User: The target is a DUF2505 domain-containing protein from Actinomycetaceae.

Target sequence: MDFHTSVCYPANLAAVQRLFQSEDFFKARAVGSPASVESVHVEALISEIRVTTKARIDAAVIDLPPVAQRFIPSSGIEITITETWNTTDNTGVIQVHADSLPVSMSATCAFIEEDEAVRRDVNGNLKVNVPIIGRKLEQKAVAEVSKIAEHEQEIASQYLV

Starting minibinder: PSPAERELKRKLRIPAKHIRAGSVVARWKLKNEADKLSPDQKEDGERHLREAPGKLRAIRAILSQ

Predicted complex (target, then binder):
């Protein structure tokens, strides 16, 4: 299911690039969400910032038939979020994968500096490959994207002053 | 086995797990909630159950090499 969202960072490009190198920011971004962050790893390469987040979602958040709950580990669902920022052209990629469920998300980003702010435009696709219920689960997940974007903007504003 | 071969086999076990889980969901929904499903949902479930055995057989053949 296709989606679009935007995040506004109230600082210049250099400040937002520094923010994307902060593990604390990516941990704080998850607070108040269904996900618990297990680790964040930041790699600042010559022309790329790469952030890998491993998080865990409680199985109770997923609306599965009782007979399917046996496929969800009691420890929950581990997801891997990879985010990249190519600093030469200010483009980015977001990828989300889970091994326990047939769920994936991929997105492309543009980082645009406007009047002492940076807008991150996100265009992506979220897939849930579960028969019968997959489309409903996609709709529910896509409906949360704007809330995630608003929360990220709120948290980023606190780090940026 | 090479790192590439290990990665390929790991990647194949994940879709097999997902196909089996999807078959459990589809069988249960079609058996117990058929009157609550739209025609598109029924077709989606039936298609999954029809295609799953062939996909799983192909994956098992590769993994057993």
């Amino acid at each position: 299911m296709d989606f679009h969202t935007s995040v506004c960072y109230p600082a210049n490009l250099a400040a937002v690039q520094r923010l994307f190198q902060s593990e604390d920011f990516f941990k704080a971004r998850a607070v108040g969400s269904p996900a618990s962050v297990e680790s964040v790893h930041v790699e600042a390469l010559i022309s790329e910032i790469r952030v890998t987040t491993k998080a865990r979602i409680d199985a109770a958040v997923i609306d599965l038939p009782p007979v399917a709950q046996r496929f969800i580990p009691s420890s929950g669902i581990e997801i891997t979020i990879t985010e990249t920022w190519n600093t030469t052209d200010n483009t980015g990629v977001i990828q989300v994968h889970a091994d326990s469920l047939p769920v994936s998300m991929s997105a492309t980003c543009a980082f645009i500096e406007e009047d002492e702010a940076v807008r991150r435009d996100v265009n992506g696709n979220l897939k849930v490959n579960v028969p019968i219920i997959g489309r409903k689960l996609e709709q529910k997940a896509v409906a949360e994207v704007s809330k995630i974007a608003e929360h990220e903007q709120e948290i980023a504003s606190q780090y940026l002053v | 086995p090479s790192p590439a071969e290990r990665e390929l086999k790991r990647k194949l076990r994940i879709p097999a797990k997902h196909i089996r889980a999807g078959s459990v969901v589809a069988r249960w929904k079609l058996k117990n909630e058929a009157d609550k499903l739209s025609p598109d949902q029924k077709e989606d479930g039936e298609r999954h159950l029809r295609e799953a055995p062939g996909k799983l057989r192909a994956i098992r053949a590769i993994l057993s090499q």

All structures and effects on binding here are predicted by a model, not measured.

Round 1 makes the binder swaps Ala21Asp+Val25Leu. What happens?

Reply: Both sit on helix 1, where Ala21 touches the target's Phe71 and Val25 meets its Val130 and Ile133. The calculation is indifferent, so the start remains the working design. Asp21 still touches Phe71 and Leu25 keeps only Ile133, while binder His18 loses a hydrogen bond. These losses don't explain the even result.

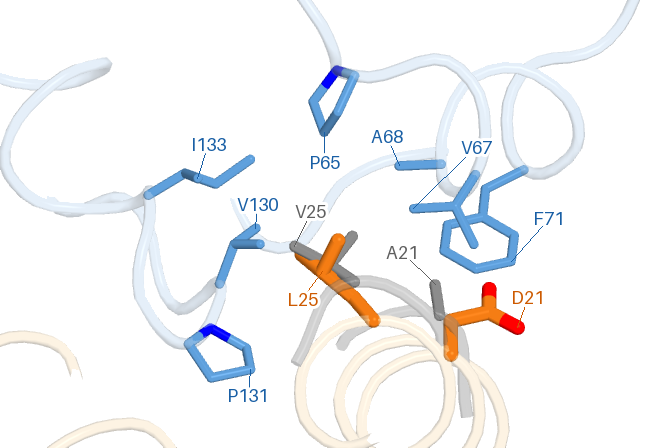
Ala21Asp+Val25Leu near target Phe71, Val130 and Ile133, with old side chains gray, new ones orange and target residues blue. In every panel, a dashed line is a polar contact in that particular model; only those that persist from model to model count as bonds in the text.

User: What about Arg10Leu+Lys29Met in round 2?

Reply: On helix 1, Arg10 has no lasting target contact, and Lys29 rests against target Ile132. The calculation favors the pair, which becomes the working design. Leu10 stays out of the interface, while Met29 reaches both Ile132 and Ile133. An uncharged, greasy chain plausibly suits these isoleucines better than lysine, though neither swap is tested alone.

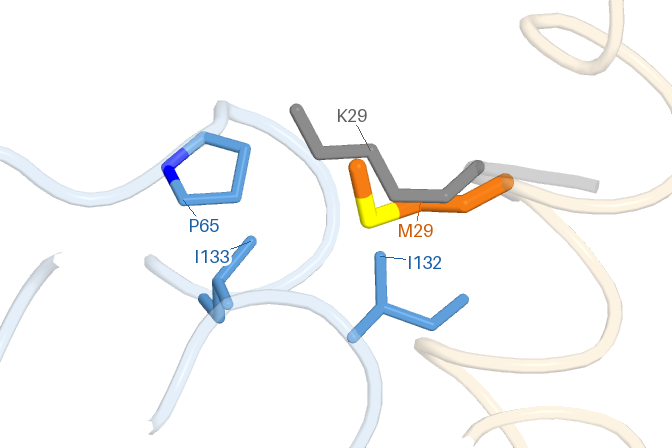
Lys29Met beside target Pro65, Ile132 and Ile133.

User: Round 2 is followed by His18Val. How does it fare?

Reply: His18, on helix 1, hydrogen-bonds to the backbone of target Asp99 and lies against Leu101 and Pro102 in the same loop. The swap is disfavored and dropped. Val18 touches only Pro102, and binder Ile14 parts from Asp99. Valine's short, nonpolar side chain probably cannot secure this loop as histidine does.

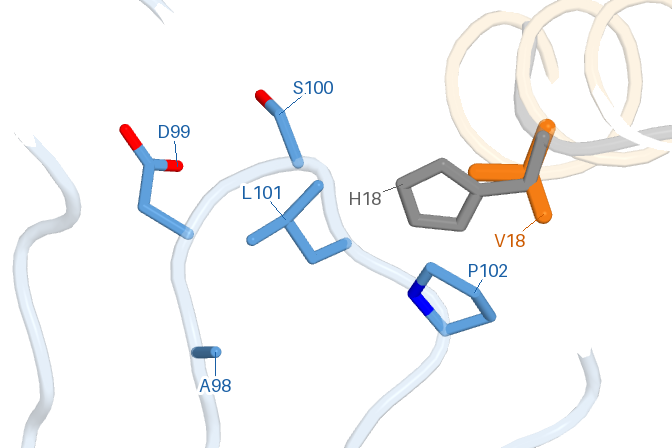
His18Val with target Asp99, Leu101 and Pro102.

User: And round 4, Ala21Lys+Gln41Tyr?

Reply: Ala21 faces target Phe71, and Gln41, on helix 2, touches target Ile132. This pair is strongly disfavored, so the working design stands. The model cannot place the variant reliably, which leaves no contacts to interpret and no way to divide the blame.

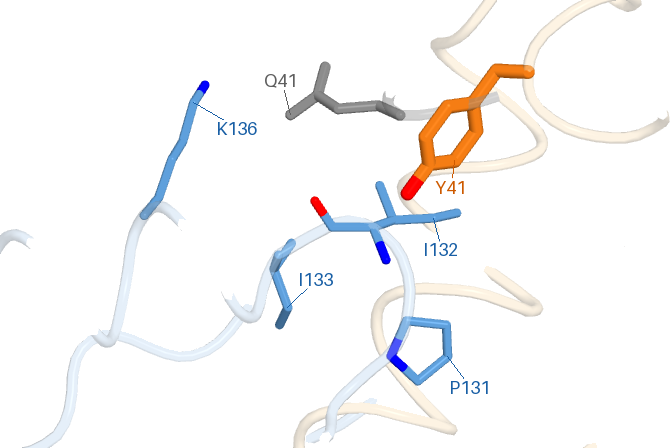
Gln41Tyr overlaid on the working design's pose, near target Pro131, Ile132 and Lys136.

User: What does Asp44Trp do in round 5?

Reply: Asp44, on helix 2, forms a hydrogen bond with the backbone of target Ile132. The calculation disfavors the swap, and aspartate stays. Trp44 spreads over the target's Val130, Pro131, Ile132 and Gly134 but lacks that bond. Exposed backbone here seems better served by a small polar partner than by a broad ring.

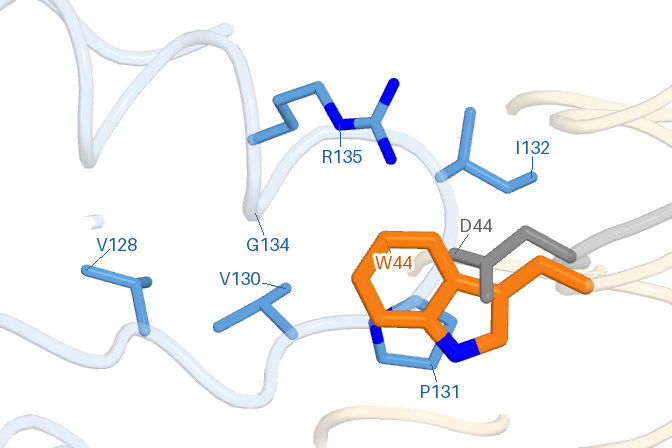
Asp44Trp alongside target Val130, Pro131, Ile132 and Gly134.

User: Round 6 is Met29Tyr. What is predicted?

Reply: Met29 lies against the target's Ile132 and Ile133. Tyrosine is favored and enters the working design. It keeps both contacts and adds target Pro65, while binder Val25 trades target Val67 for Val130 and Ile133. The flat ring likely covers more of this nonpolar patch, and as a lone swap it earns the credit.

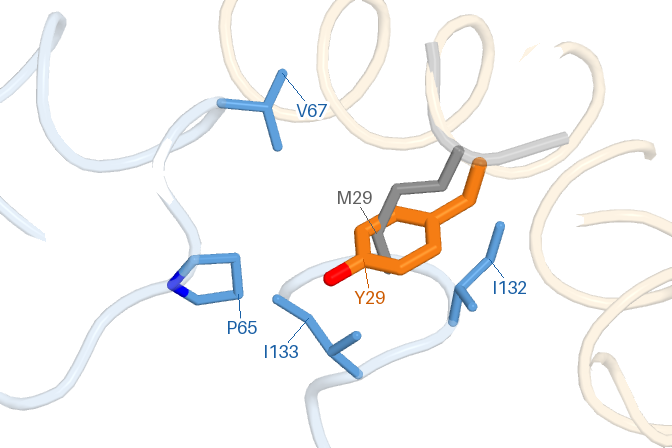
Met29Tyr among target Pro65, Val67, Ile132 and Ile133.

User: How does Gly22Val+Val24Phe compare in round 7?

Reply: On helix 1, Gly22 only grazes target Pro131, and Val24 touches target Phe71. The calculation strongly disfavors the pair, so neither is kept. Val22 meets the target's Val130 and Pro131, and Phe24 its Val67, Arg70 and Phe71, but binder Val25 loses Val130 and binder Tyr29 loses Pro65. Added bulk at either site may shift how the helix sits.

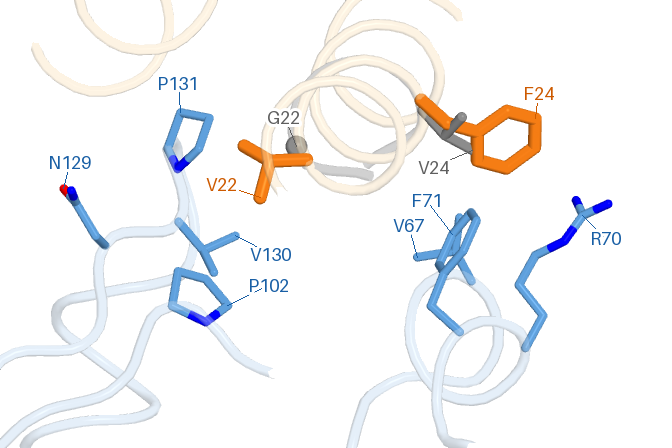
Gly22Val+Val24Phe with target Val67, Arg70, Phe71, Val130 and Pro131.

User: Round 8 tries Gln41Tyr by itself. What follows?

Reply: Gln41 leans on target Ile132. The swap is disfavored and set aside. Tyr41 contacts target Arg135 instead, and farther off, binder His18 moves its hydrogen bond from target Asp99 to Ser100. The ring seems to fit poorly beside Ile132, unsettling the wider interface. It may also account for part of round 4's result.

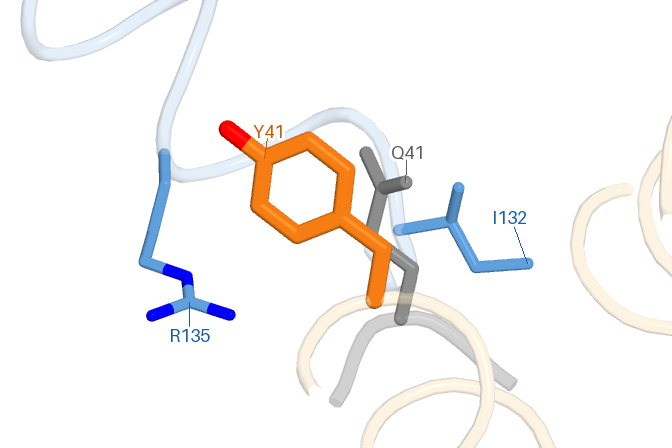
Gln41Tyr near target Ile132 and Arg135.

User: What about Val25Phe in round 9?

Reply: Val25 sits against the target's Val130 and Ile133. Phenylalanine is disfavored by a wide margin, so valine remains. Phe25 keeps both partners and adds target Val67 and Ala68, so the contacts alone don't explain the drop. Perhaps the rigid ring is too large for the space between the target's helix and loop.

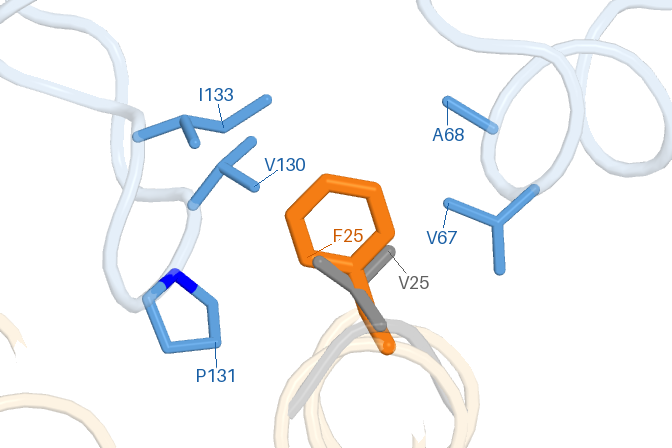
Val25Phe amid target Val67, Ala68, Val130 and Ile133.

User: Round 10 brings Ala21Trp+Gly22Leu. How does that go?

Reply: Ala21 touches target Phe71, while Gly22 hardly reaches target Pro131. The calculation disfavors this pair, and it is dropped. Trp21 hydrogen-bonds to the backbone of target Ala68 and touches Phe71, Leu101 and Pro102, and Leu22 meets the target's Pro102, Val130 and Pro131. Binder Val25, however, loses Val130 and Ile133, suggesting that its enlarged neighbors prop it away from that loop.

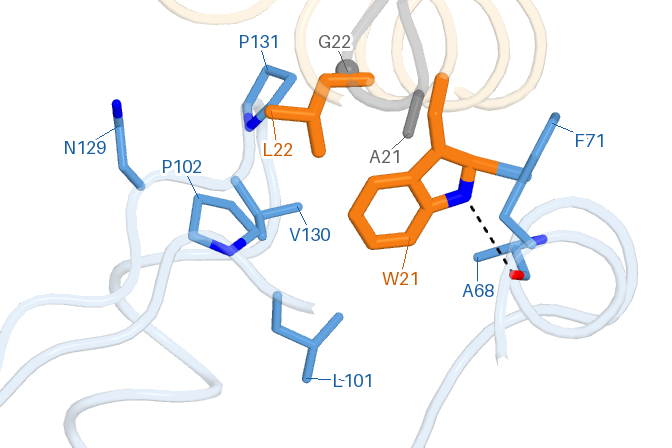
Ala21Trp+Gly22Leu with target Ala68, Phe71, Pro102, Val130 and Pro131.

User: And Leu30Ala+Asp44Met in round 11?

Reply: Both old residues engage target Ile132, Leu30 by nonpolar contact from helix 1 and Asp44 by its hydrogen bond. The pair is heavily disfavored and discarded. No trustworthy bound arrangement emerges. Removing two supports from the same target residue could be the cause, but their shares are unknown.

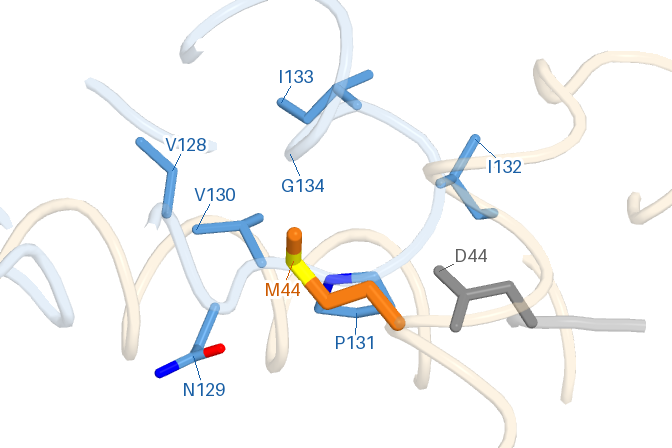
Asp44Met overlaid on the working design's pose, beside target Val130, Pro131 and Ile132.

User: What comes of round 12, Gln41Met+Asp44His?

Reply: Gln41 touches target Ile132, and Asp44 bonds to its backbone. The calculation disfavors the change, leaving the working design as it is. Met41 keeps the contact, and His44 keeps the bond while adding target Pro131, so there is no obvious local loss. Aspartate's charge or size may matter, or glutamine's polar tip.

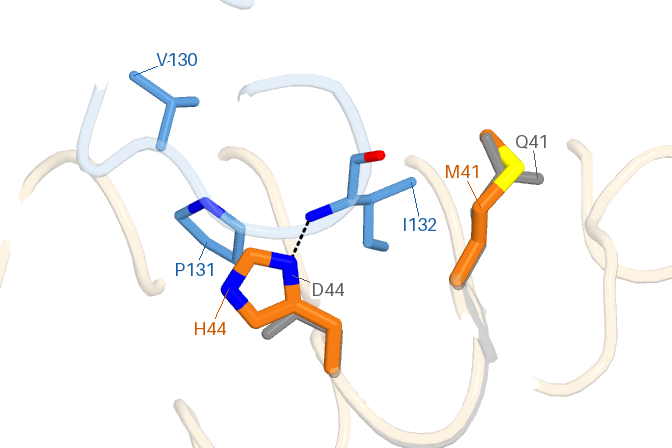
Gln41Met+Asp44His by target Val130, Pro131 and Ile132.

User: Round 13 is Ala21Tyr+Trp28Ile. What happens?

Reply: These helix 1 residues face a target helix, Ala21 at Phe71 and Trp28 at Val67. The pair is disfavored and not carried forward. Each new residue keeps the same partner, though binder Tyr29 slips off target Pro65. Crowding at 21 or reduced coverage at 28 could be responsible, and the contacts don't settle which.

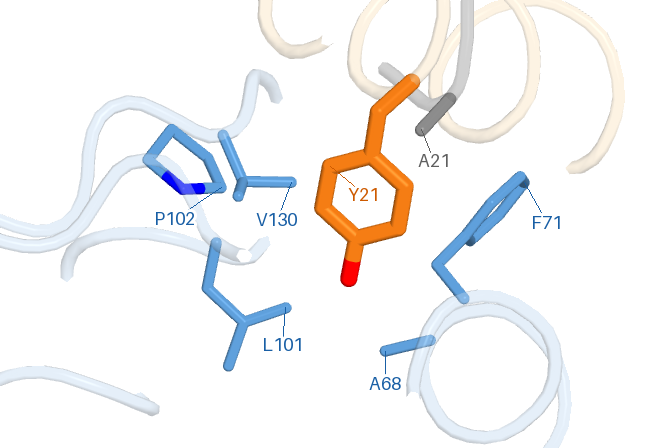
Ala21Tyr near target Ala68, Phe71, Leu101 and Pro102.

User: How about Pro15Leu+Val25Ile in round 14?

Reply: Pro15, in helix 1, makes no persistent target contact, and Val25 touches the target's Val130 and Ile133. The calculation favors the pair, and both join the working design. Ile25 holds those partners and adds target Ala68 and Phe71, although binder Tyr29 loses Pro65. Isoleucine keeps valine's branching with one more carbon, which may fill the space without crowding. Leu15 remains outside the interface, but replacing proline could steady the helix, so either swap may contribute.

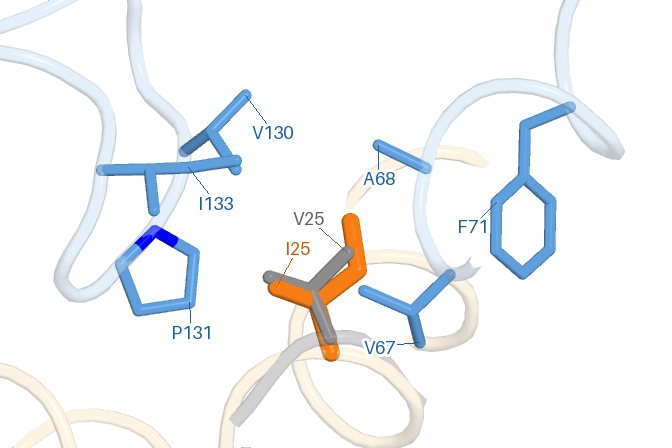
Val25Ile among target Ala68, Phe71, Val130 and Ile133.

User: What does Trp28Tyr do in round 15?

Reply: Trp28 rests on target Val67. The calculation has no real preference, so tryptophan stays. Tyr28 touches the same valine, suggesting that either aromatic ring covers it adequately.

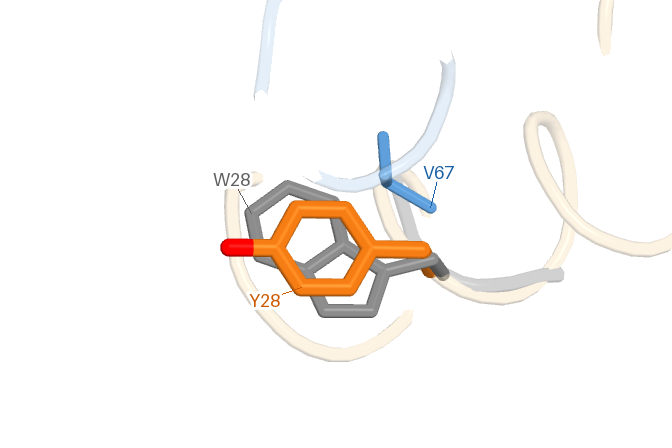
Trp28Tyr beside target Val67.

User: Round 16 makes His18Gly+His48Phe. How does it compare?

Reply: His18 engages the target's Asp99, Leu101 and Pro102, while His48, on helix 2, touches target Pro131. The pair is disfavored, and both histidines remain. Phe48 still meets Pro131, but Gly18 merely brushes Pro102, and binder Ile25 loses target Phe71 and Ile133. Losing His18 is a likely cause, given His18Val earlier, though Phe48 is never tested separately.

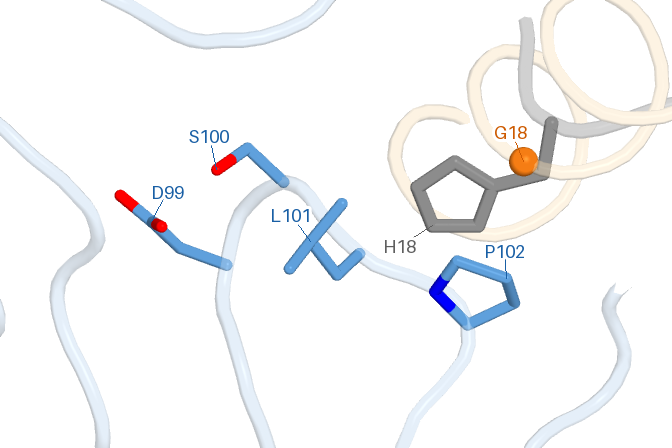
His18Gly with target Asp99, Ser100, Leu101 and Pro102.

User: And round 17, Trp28Tyr+Tyr29Lys?

Reply: Trp28 touches target Val67, and Tyr29 now spans the target's Val67, Ile132 and Ile133. The calculation disfavors the pair, so it is dropped. Tyr28 keeps Val67, but Lys29 reaches only Ile132, and binder Ile25 loses target Phe71 and Val130. Since Trp28Tyr alone is about neutral, lysine is the probable cause, its slim, charged chain being a poor cover for this nonpolar patch.

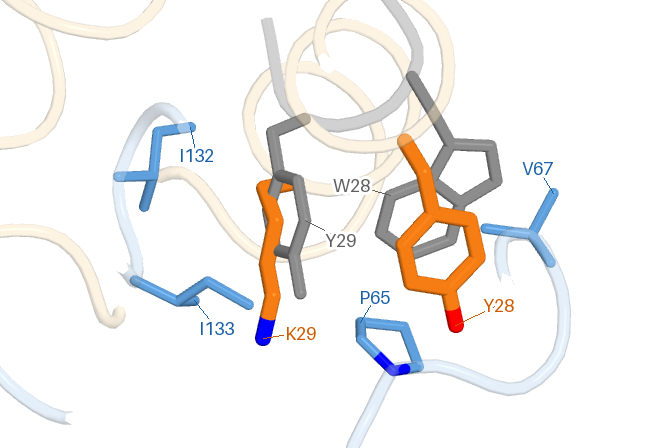
Trp28Tyr+Tyr29Lys near target Pro65, Val67, Ile132 and Ile133.

User: What is predicted for Gly22Trp+Gly45Ile in round 18?

Reply: Gly22 lightly touches target Pro131, and Gly45, on helix 2, skims that proline and Ile132. The swaps are strongly disfavored and not kept. The model finds no dependable placement for the variant. The glycines may leave room for this target loop between the binder's helices, room that large side chains would fill.

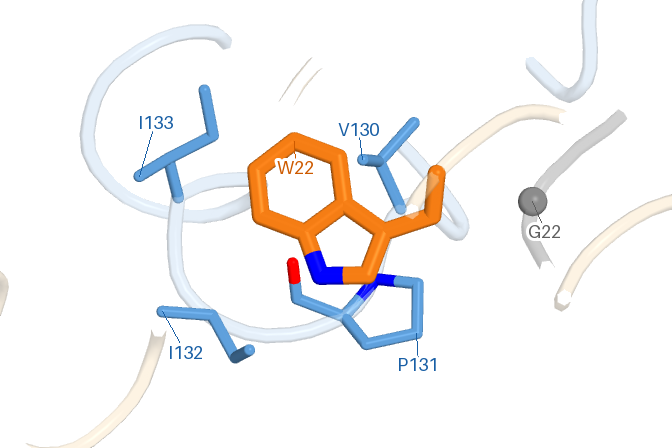
Gly22Trp by target Val130, Pro131, Ile132 and Ile133.

User: Which design comes out best, and what does this target want?

Reply: The best is the working design from round 14, carrying Arg10Leu+Pro15Leu+Val25Ile+Lys29Tyr. The calculation strongly favors it over the start, and its interface is predicted with confidence.

Final sequence: PSPAERELKLKLRILAKHIRAGSVIARWYLKNEADKLSPDQKEDGERHLREAPGKLRAIRAILSQ

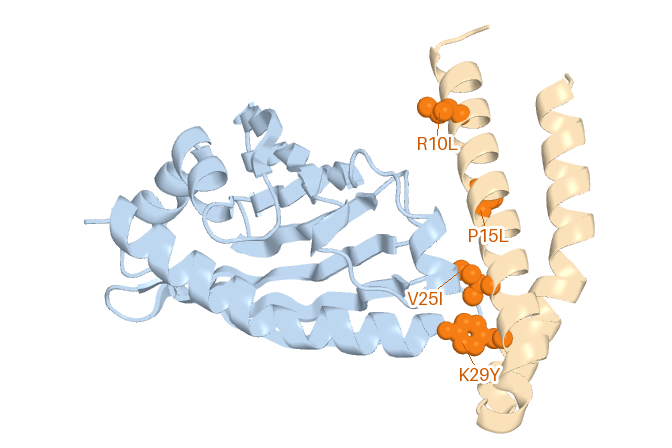
The final complex, with the target pale blue, the binder pale orange and side chains that differ from the start as orange spheres.

The predictions favor well-fitted nonpolar side chains between the target's Val67 to Phe71 helix and its Val130 to Ile133 stretch. Binder position 29 does best with tyrosine, ahead of methionine and lysine. Position 25 suits a medium, branched residue such as valine or isoleucine, and 28 accepts tryptophan or tyrosine. Leucines at 10 and 15 may help the helix, but their own effects are unresolved.

The predictions also favor keeping polar partners for the target's loop backbone: His18 for target Asp99, and Gln41 and Asp44 for target Ile132, all hydrogen-bonded in the final model.

They disfavor trimming His18 and placing phenylalanine at 25, tyrosine at 41 or tryptophan at 44. Bulk at Ala21, Gly22 and Gly45 also looks best avoided, though that evidence comes only from paired swaps. Against this target, a larger side chain often touches more while lowering predicted binding.